# Reading a nanobody interface, edit by edit: an anti-sigma factor as the target

The target is an anti-sigma factor from Peptoniphilaceae, or possibly one domain of it: MEKISLKIPANAKYFSSVRLFLSGILTGMNFDIEKIEDLKMALSECLNVALKLECEEIIEIEFAISGNQIKIKIGNICEKETDFSEEISLPLKIVECLVDKCEMEDENLIITAEV

The binder is a nanobody (VHH) that starts as: QLQLQESGPGLVKPSETLSLTCTVSGGPVLSLLAAWGWIRQPPGKGLEWIGHIYYDLSTNYNPSLENRVTISVDTSKNQFSLKLSSVTAADTAVYYCARGGLIKGGGVNFDVRGQGTLVTVSS

Predicted starting complex, target first:
């Protein structure tokens, strides 16, 4: 399993760079174009949630590549009393539709896609 | 690390309500993208999914049990619970609480489970 990590300032202007990096990783895998676009959209929604709920001025993204699977870990998420607000729940509902699995672990959003 | 522990009476009389609590330690019960579920194993049989509750408090129950099942969350105690009404001897089983992540299509992949607690329905 290979792991690649990025740290960006918590600012939306860097999100396109993260999406381009993901595109580069996915080119080396056998995803079809629709699944690539779905995963990029899911990543964008996760980054939006991370920005809304960040407790530091940094967003960390980890790509874990293992055979036909990619896991993307996005943190640090500081869950607040209003975890169920539409600003959070609607983006996460979009993610649920686009990826094979999604979860929260140790203050990180984790999304999984398989070829 | 996340740990789950079932608690409740080990003996329940027929027609009464079985009530179990799962205490969650190592993380909050209300966590984004979490689902909390109950699974049981009747003696000599396989695992049977009872239901689960999502982080948004919506629920999904096994259709064969849904008229009798309520799953709820108590954030102040960091617990979630099962109530199964109108029990019979057929409800005798080892009951497990579990946590999982969300799968495309609305399912849940349960990957953390408690040790289980035997509940016997008997006069």
């Amino acid at each position: 399993m290979e792991k690649i990590s990025l740290k960006i300032p918590a600012n939306a202007k860097y999100f396109s760079s993260v999406r381009l990096f993901l595109s580069g990783i996915l080119t080396g895998m056998n995803f079809d174009i629709e699944k690539i676009e779905d995963l990029k959209m899911a990543l964008s929604e996760c980054l939006n949630v991370a920005l809304k709920l960040e407790c530091e001025e940094i967003i960390e993204i980890e790509f874990a590549i293992s055979g036909n699977q990619i896991k993307i870990k996005i943190g640090n998420i500081c869950e607040k009393e209003t975890d169920f607000s539409e600003e959070i729940s609607l983006p996460l509902k979009i993610v649920e539709c686009l990826v094979d699995k999604c979860e929260m672990e140790d203050e990180n959003l984790i999304i999984t896609a398989e070829v | 690390q996340l740990q789950l522990q079932e608690s409740g009476p080990g003996l329940v009389k027929p027609s009464e309500t079985l009530s179990l609590t799962c205490t969650v330690s190592g993380g909050p019960v209300l966590s984004l993208l979490a689902a909390w579920g109950w699974i049981r194993q009747p003696p000599g049989k396989g695992l049977e999914w009872i239901g689960h509750i999502y982080y948004d408090l919506s629920t999904n129950y096994n259709p064969s049990l849904e008229n009798r099942v309520t799953i709820s969350v108590d954030t102040s105690k960091n617990q979630f619970s099962l109530k199964l009404s109108s029990v019979t001897a057929a409800d005798t089983a080892v009951y497990y609480c579990a946590r999982g992540g969300l799968i495309k299509g609305g399912g849940v992949n349960f990957d953390v489970r408690g040790q289980g607690t035997l509940v016997t329905v008997s006069s």

The site on the target spans helical residues (I88, S89, L92, K93 and E96 to L98), strand residues (D100 to M104, and L109) and loop residues (L53, I77, E79, T82, F84 and V99). Numbering runs sequentially along each chain and follows no antibody scheme.

All structures are predicted, and each effect comes from comparing computed interface scores, not from measurement. Every variant is built on the best design so far, called the baseline, and judged against it.

## I103->L

What happens when isoleucine in CDR3 becomes its isomer, through I103->L?

Result: The variant ranks better, and L103 is carried forward. The starting nanobody cannot be placed reliably on the target, whereas this one docks with L103 against target K101. Leucine branches farther from the backbone than isoleucine, which may let it fit more easily along the lysine's hydrocarbon stem.

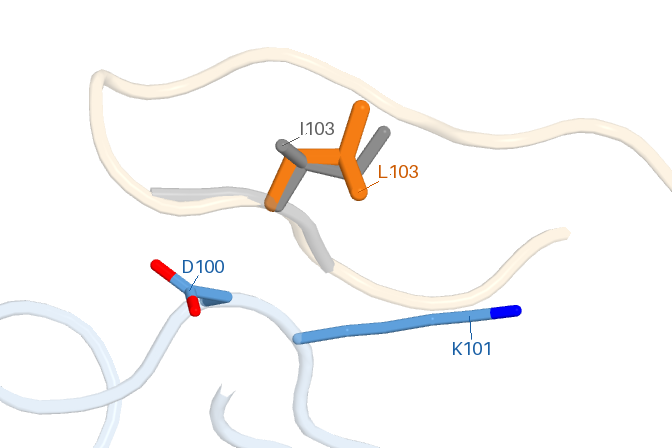
I103->L near target D100 and K101, with the old side chain in gray, the new one in orange and target residues in blue. These views use one predicted model apiece and draw its polar contacts as dashes; the description keeps to bonds found in a majority of the models.

## L32->F and L103->K

How does the design respond to an aromatic ring in CDR1, L32->F, together with a positive charge in CDR3, L103->K?

Result: It ranks far worse, so the baseline stays. Binder L32 makes a backbone hydrogen bond with target E79 and nestles among E79, I88, L92 and M104, while binder L103 rests on target K101. The variant has no dependable docking position. The ring may be too bulky, or the new lysine may repel K101, but the two effects cannot be separated.

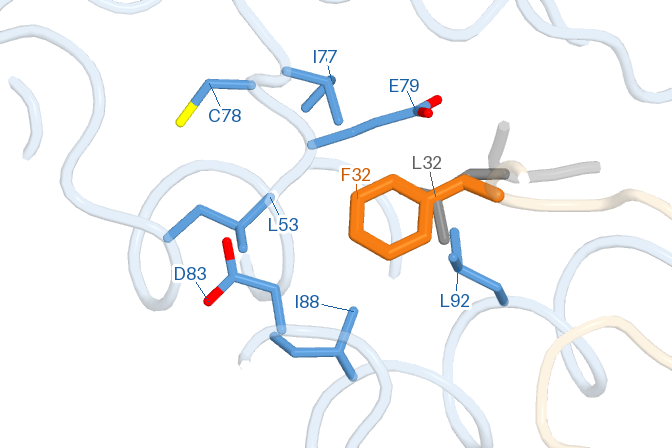
L32->F among target residues including L53, I77, E79, I88 and L92.

## P28->A and K104->H

Suppose P28->A removes a proline from CDR1 while K104->H puts a histidine in CDR3. Which way does the ranking move?

Result: The predicted effect is negative, and neither edit is kept. Binder P28 only grazes target E79, but binder K104 lies against target V99 and D100 and pairs its backbone with that of D100. After the edits, the binding mode is uncertain. Position 104 has more contact to lose, though proline's rigidity could also matter to the shape of CDR1.

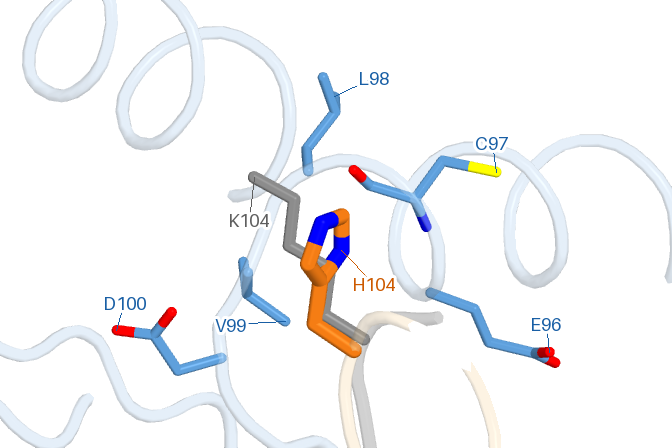
K104->H beside the target stretch from E96 to D100.

## L33->F and K104->V

What should we expect from two hydrophobic replacements, L33->F in CDR1 and K104->V in CDR3?

Result: The pair is predicted to destabilize the complex greatly and is dropped. In the baseline, L33 sits between the target's helix (L92, E96) and strand (C102, E103), and K104 meets target V99 and D100. The variant finds no convincing placement. Phenylalanine may crowd that junction and valine may lack reach, so either edit could contribute.

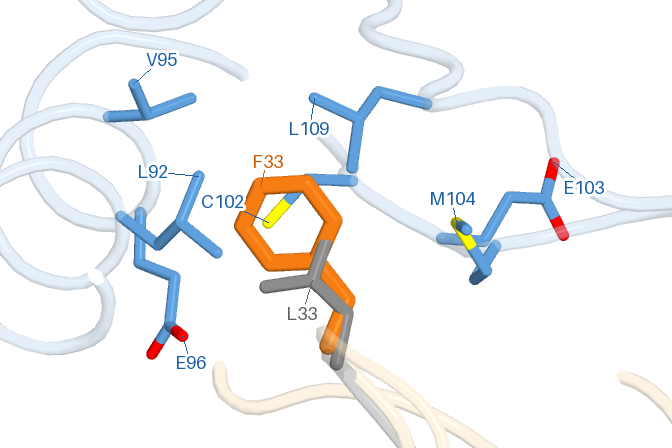
L33->F with nearby target residues, including L92, E96, C102 and E103.

## L102->N

L102->N gives CDR3 a polar side chain of roughly leucine's size. What follows?

Result: Predicted affinity falls sharply, and leucine stays. Binder L102 leans on target E96 and forms a backbone-to-backbone hydrogen bond with target C102. With asparagine, no clear binding mode emerges. Asparagine has the same backbone groups, so the likely difference is that leucine's packing helps hold them against the target strand.

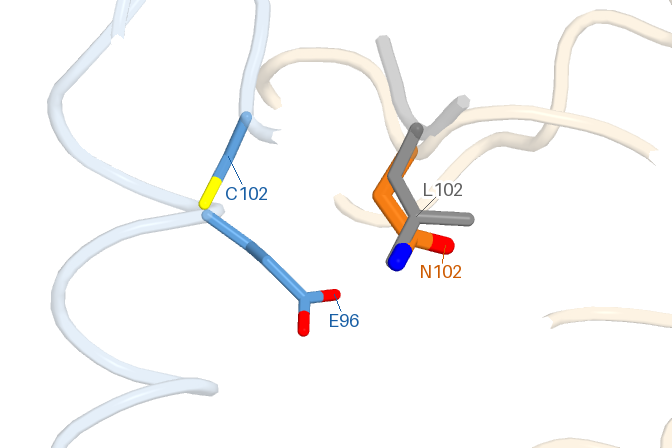
L102->N next to target E96 and C102.

## L102->R

And what does a long, positively charged side chain do at the same CDR3 position, with L102->R?

Result: This variant is far inferior by the score, leaving the baseline unchanged. One might imagine arginine forming a salt bridge with target E96, but the nanobody is no longer reliably docked. Leucine probably uses the hydrocarbon part of that glutamate, a reminder that a charged neighbor does not always call for the opposite charge.

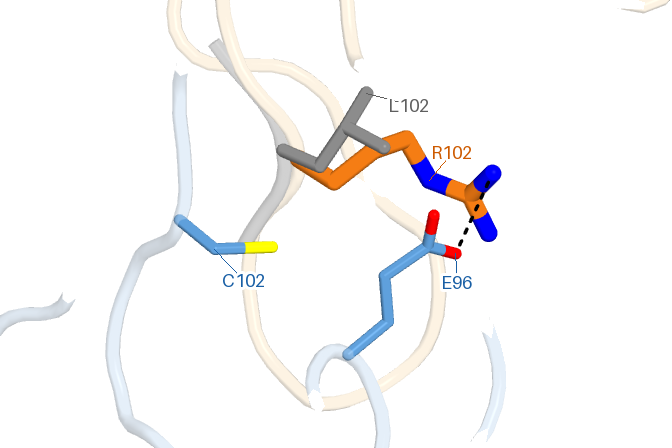
L102->R next to target E96 and C102.

## N109->E

What comes of trading a neutral amide for an acid in CDR3, through N109->E?

Result: Predicted affinity rises, and E109 joins the baseline. Binder N109 touches target K101 and hydrogen-bonds to it. Glutamate keeps the packing and forms a salt bridge instead, so charge pairing plausibly explains the gain. Nearby, binder K104 picks up a contact with target C97.

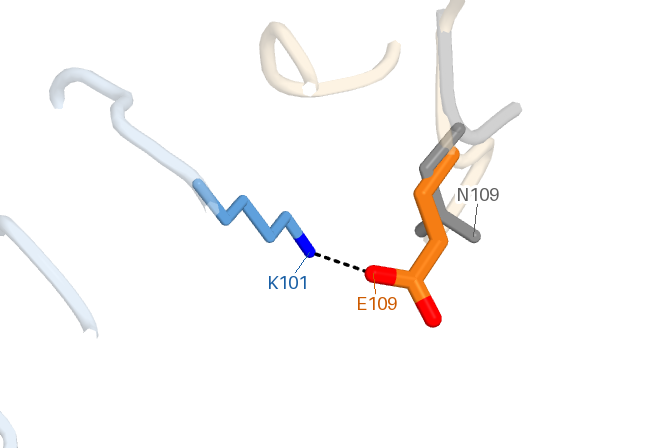
N109->E alongside target K101.

## L102->V

How does a shorter hydrophobic side chain fare in CDR3, with L102->V?

Result: It ranks worse and is not kept. Valine preserves both the contact with target E96 and the backbone hydrogen bond with target C102, so the contacts alone do not explain the drop. It may simply fill the space less well than leucine.

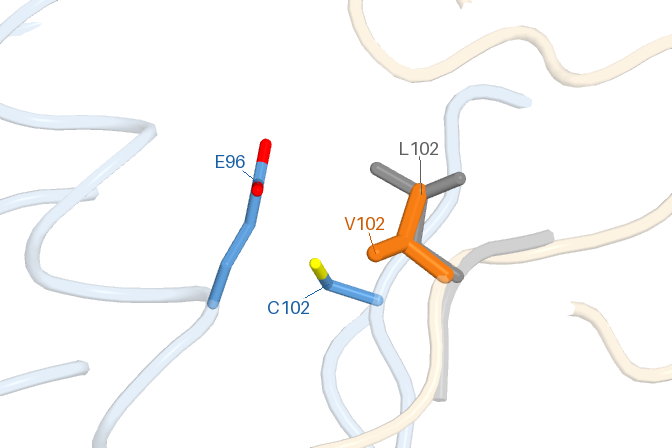
L102->V next to target E96 and C102.

## K104->V

What does the CDR3 edit K104->V do on its own?

Result: The edit is predicted to destabilize the complex, so lysine remains. Valine keeps the backbone hydrogen bond and packing with target D100 but loses lysine's contacts with target C97 and V99, which suggests that length matters. The larger fall alongside L33->F hints at a separate cost for that phenylalanine, although the baselines differ.

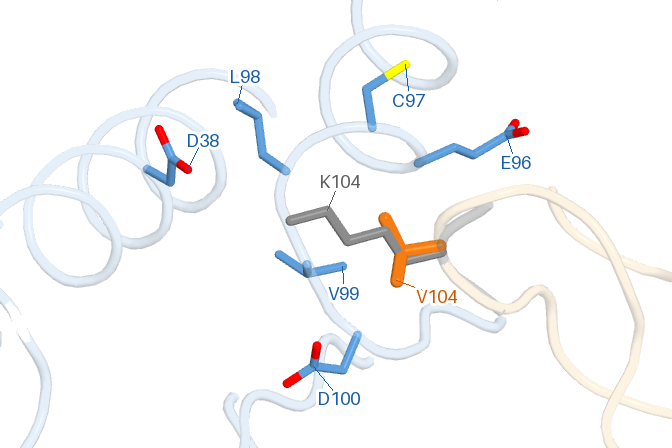
K104->V with target D38 and E96 to D100.

## K104->G

What if K104->G removes this CDR3 side chain altogether?

Result: The predicted effect is strongly negative, and the baseline stands. Glycine has no side chain to lay against target C97, V99 and D100, and the complex loses its well-defined arrangement. Added flexibility may also make the backbone pairing with D100 harder to maintain.

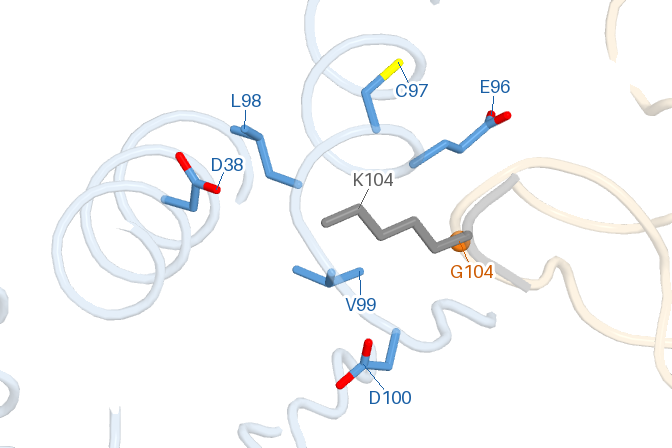
K104->G with target D38 and E96 to D100.

## P28->N and L32->E

Now make CDR1 more polar with P28->N and L32->E. Where does this variant land?

Result: It ranks far worse, and both edits are discarded. Binder P28 has only a glancing contact with target E79, whereas in this baseline L32 is surrounded by target T82, F84, I88, L92 and M104. The variant cannot be positioned with confidence. Burying a charge in such an oily pocket is the likelier cause, though neither edit is tested alone.

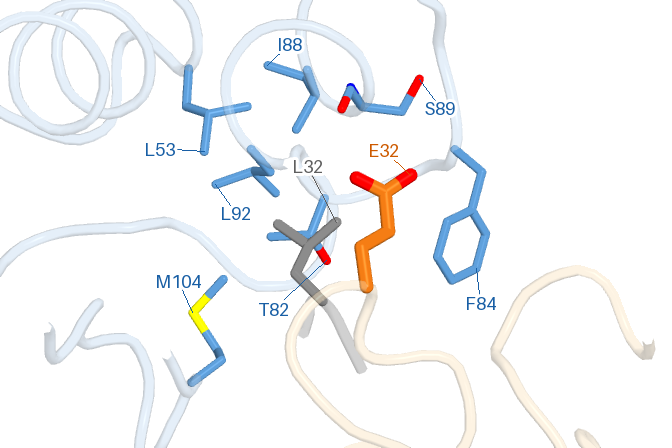
L32->E among target residues including T82, F84, I88, L92 and M104.

## L30->K

What happens when a different CDR1 leucine takes on a charge, in L30->K?

Result: Predicted affinity is essentially unchanged, and the baseline keeps leucine. Both side chains rest against target F84. Lysine's methylene groups can probably stand in for leucine on the ring while its charged tip stays in water.

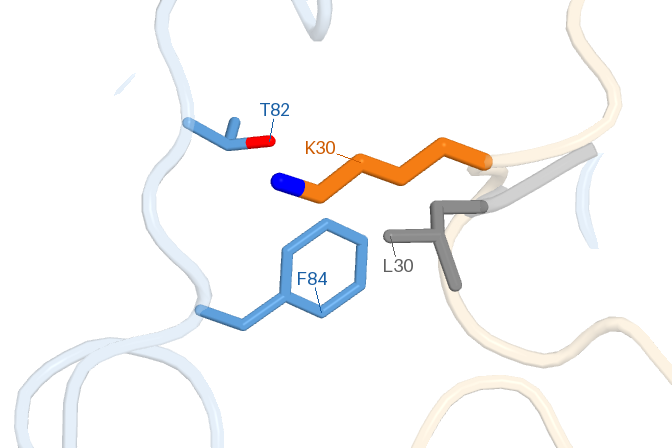
L30->K near target T82 and F84.

## G101->E and L103->Q

How do two polar replacements in CDR3, G101->E and L103->Q, affect the design?

Result: The pair is far inferior by the score and is set aside. Binder G101 just brushes target K101, C102 and E103, and binder L103 lies on target K101. No trustworthy placement remains after the edits. Glutamate may find too little room beside the strand, or glutamine may be a poor substitute for leucine's nonpolar surface.

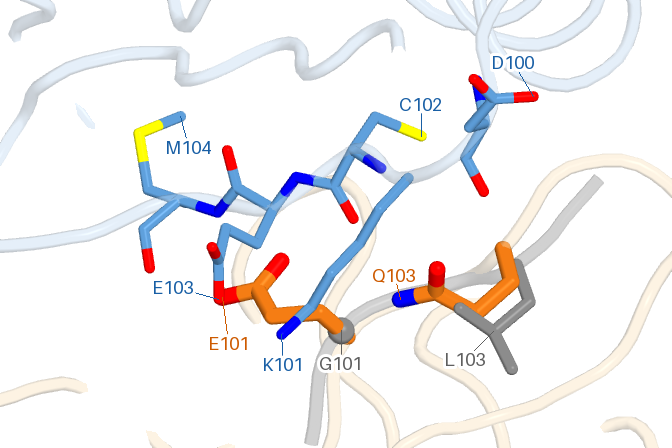
G101->E and L103->Q, laid onto the baseline's pose, beside target D100 to M104.

## L30->R and W36->S

Within CDR1, L30->R adds a charge and W36->S removes a large ring. What is the net effect?

Result: The predicted effect is positive, and both edits enter the baseline. Arginine lies against target F84, as leucine does. Binder position 36 has no consistent target contact before or after, and binder R99 loses a hydrogen bond to the backbone of target M104. These contacts do not account for the gain, and neither edit can be credited individually.

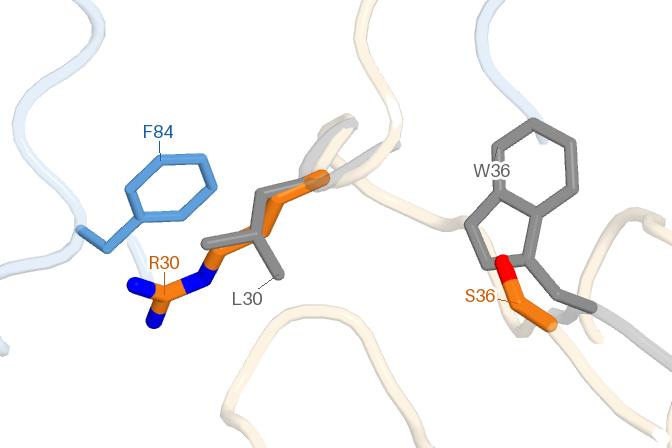
L30->R and W36->S, shown with target F84.

## L102->N and D111->R

What happens in CDR3 when L102->N is combined with a charge reversal, D111->R?

Result: Predicted affinity falls, so neither edit is adopted. Binder N102 keeps the backbone bond with target C102 but lacks leucine's contact with target E96. Binder D111 forms a salt bridge with target K101 while sitting near the like-charged E103; arginine instead touches E103 and pairs with its charge. Binder E109 also stops packing against K101. The new salt bridge apparently does not offset these losses, though the effect of D111->R alone is unknown.

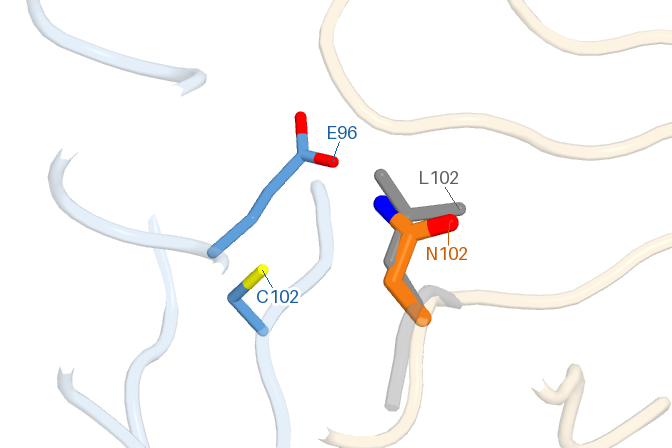
L102->N in this double variant, with target E96 and C102.

## L33->R

How does CDR1 respond to arginine in place of leucine, through L33->R?

Result: The edit is predicted to destabilize the complex severely, and L33 is retained. In the baseline this leucine is tucked among target L92, E96, C102, E103 and L109. With arginine, the docking becomes uncertain. Despite the neighboring glutamates, the position seems to suit a compact, nonpolar side chain.

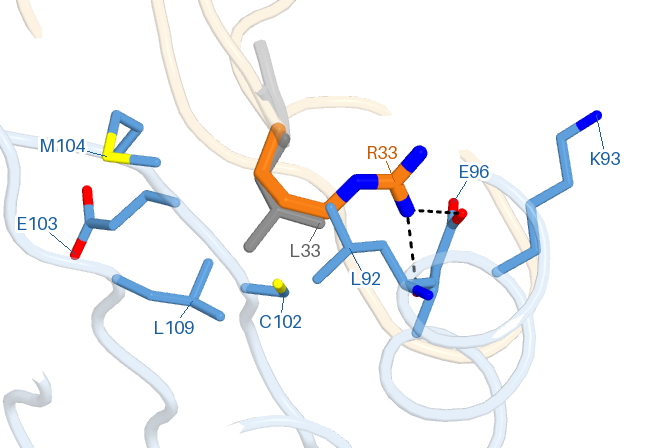
L33->R among target residues including L92, E96, C102, E103 and L109.

## The resulting design and what the target favors

The best design carries L30->R, W36->S, I103->L and N109->E. It ranks far better than the start, and its interface is predicted with moderate confidence.

Its sequence is: QLQLQESGPGLVKPSETLSLTCTVSGGPVRSLLAASGWIRQPPGKGLEWIGHIYYDLSTNYNPSLENRVTISVDTSKNQFSLKLSSVTAADTAVYYCARGGLLKGGGVEFDVRGQGTLVTVSS

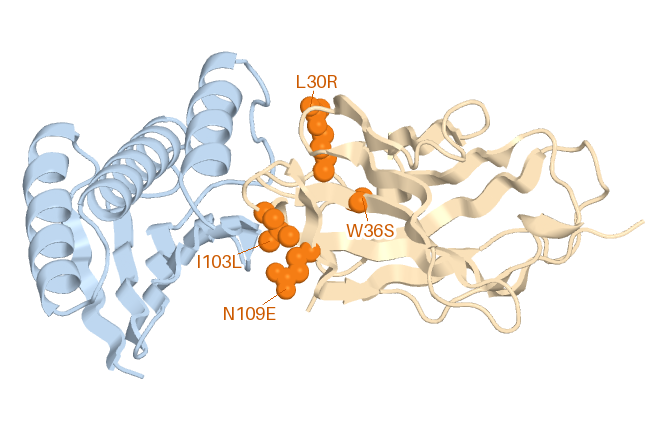
The whole final complex, with the target in pale blue, the binder in pale orange and side chains that differ from the start as orange spheres.

In CDR1, the predictions favor leucines at 32 and 33, seated on the surface around target L92. Binder position 30 is more permissive, with leucine, lysine or arginine all able to lie on target F84. Around this core, binder S31 hydrogen-bonds to target E79. From CDR2, Y55 packs against target F84 and L92 and hydrogen-bonds to E96, while binder D56 forms a salt bridge with target K93. No variant tests S31, Y55 or D56.

In CDR3, the predictions favor a backbone paired with the target strand at D100 and C102, supported by leucines at binder positions 102 and 103 and a long lysine at 104. They also favor an acid at binder 109, which joins D111 in pairing with target K101.

The changes to avoid, by these predictions, are shortening binder 102 or 104, making 102 polar or charged, and placing arginine at 33. Aromatic rings at 32 or 33, acids at 32 or 101, and polar side chains at 103 also look unfavorable, though that evidence comes only from paired edits.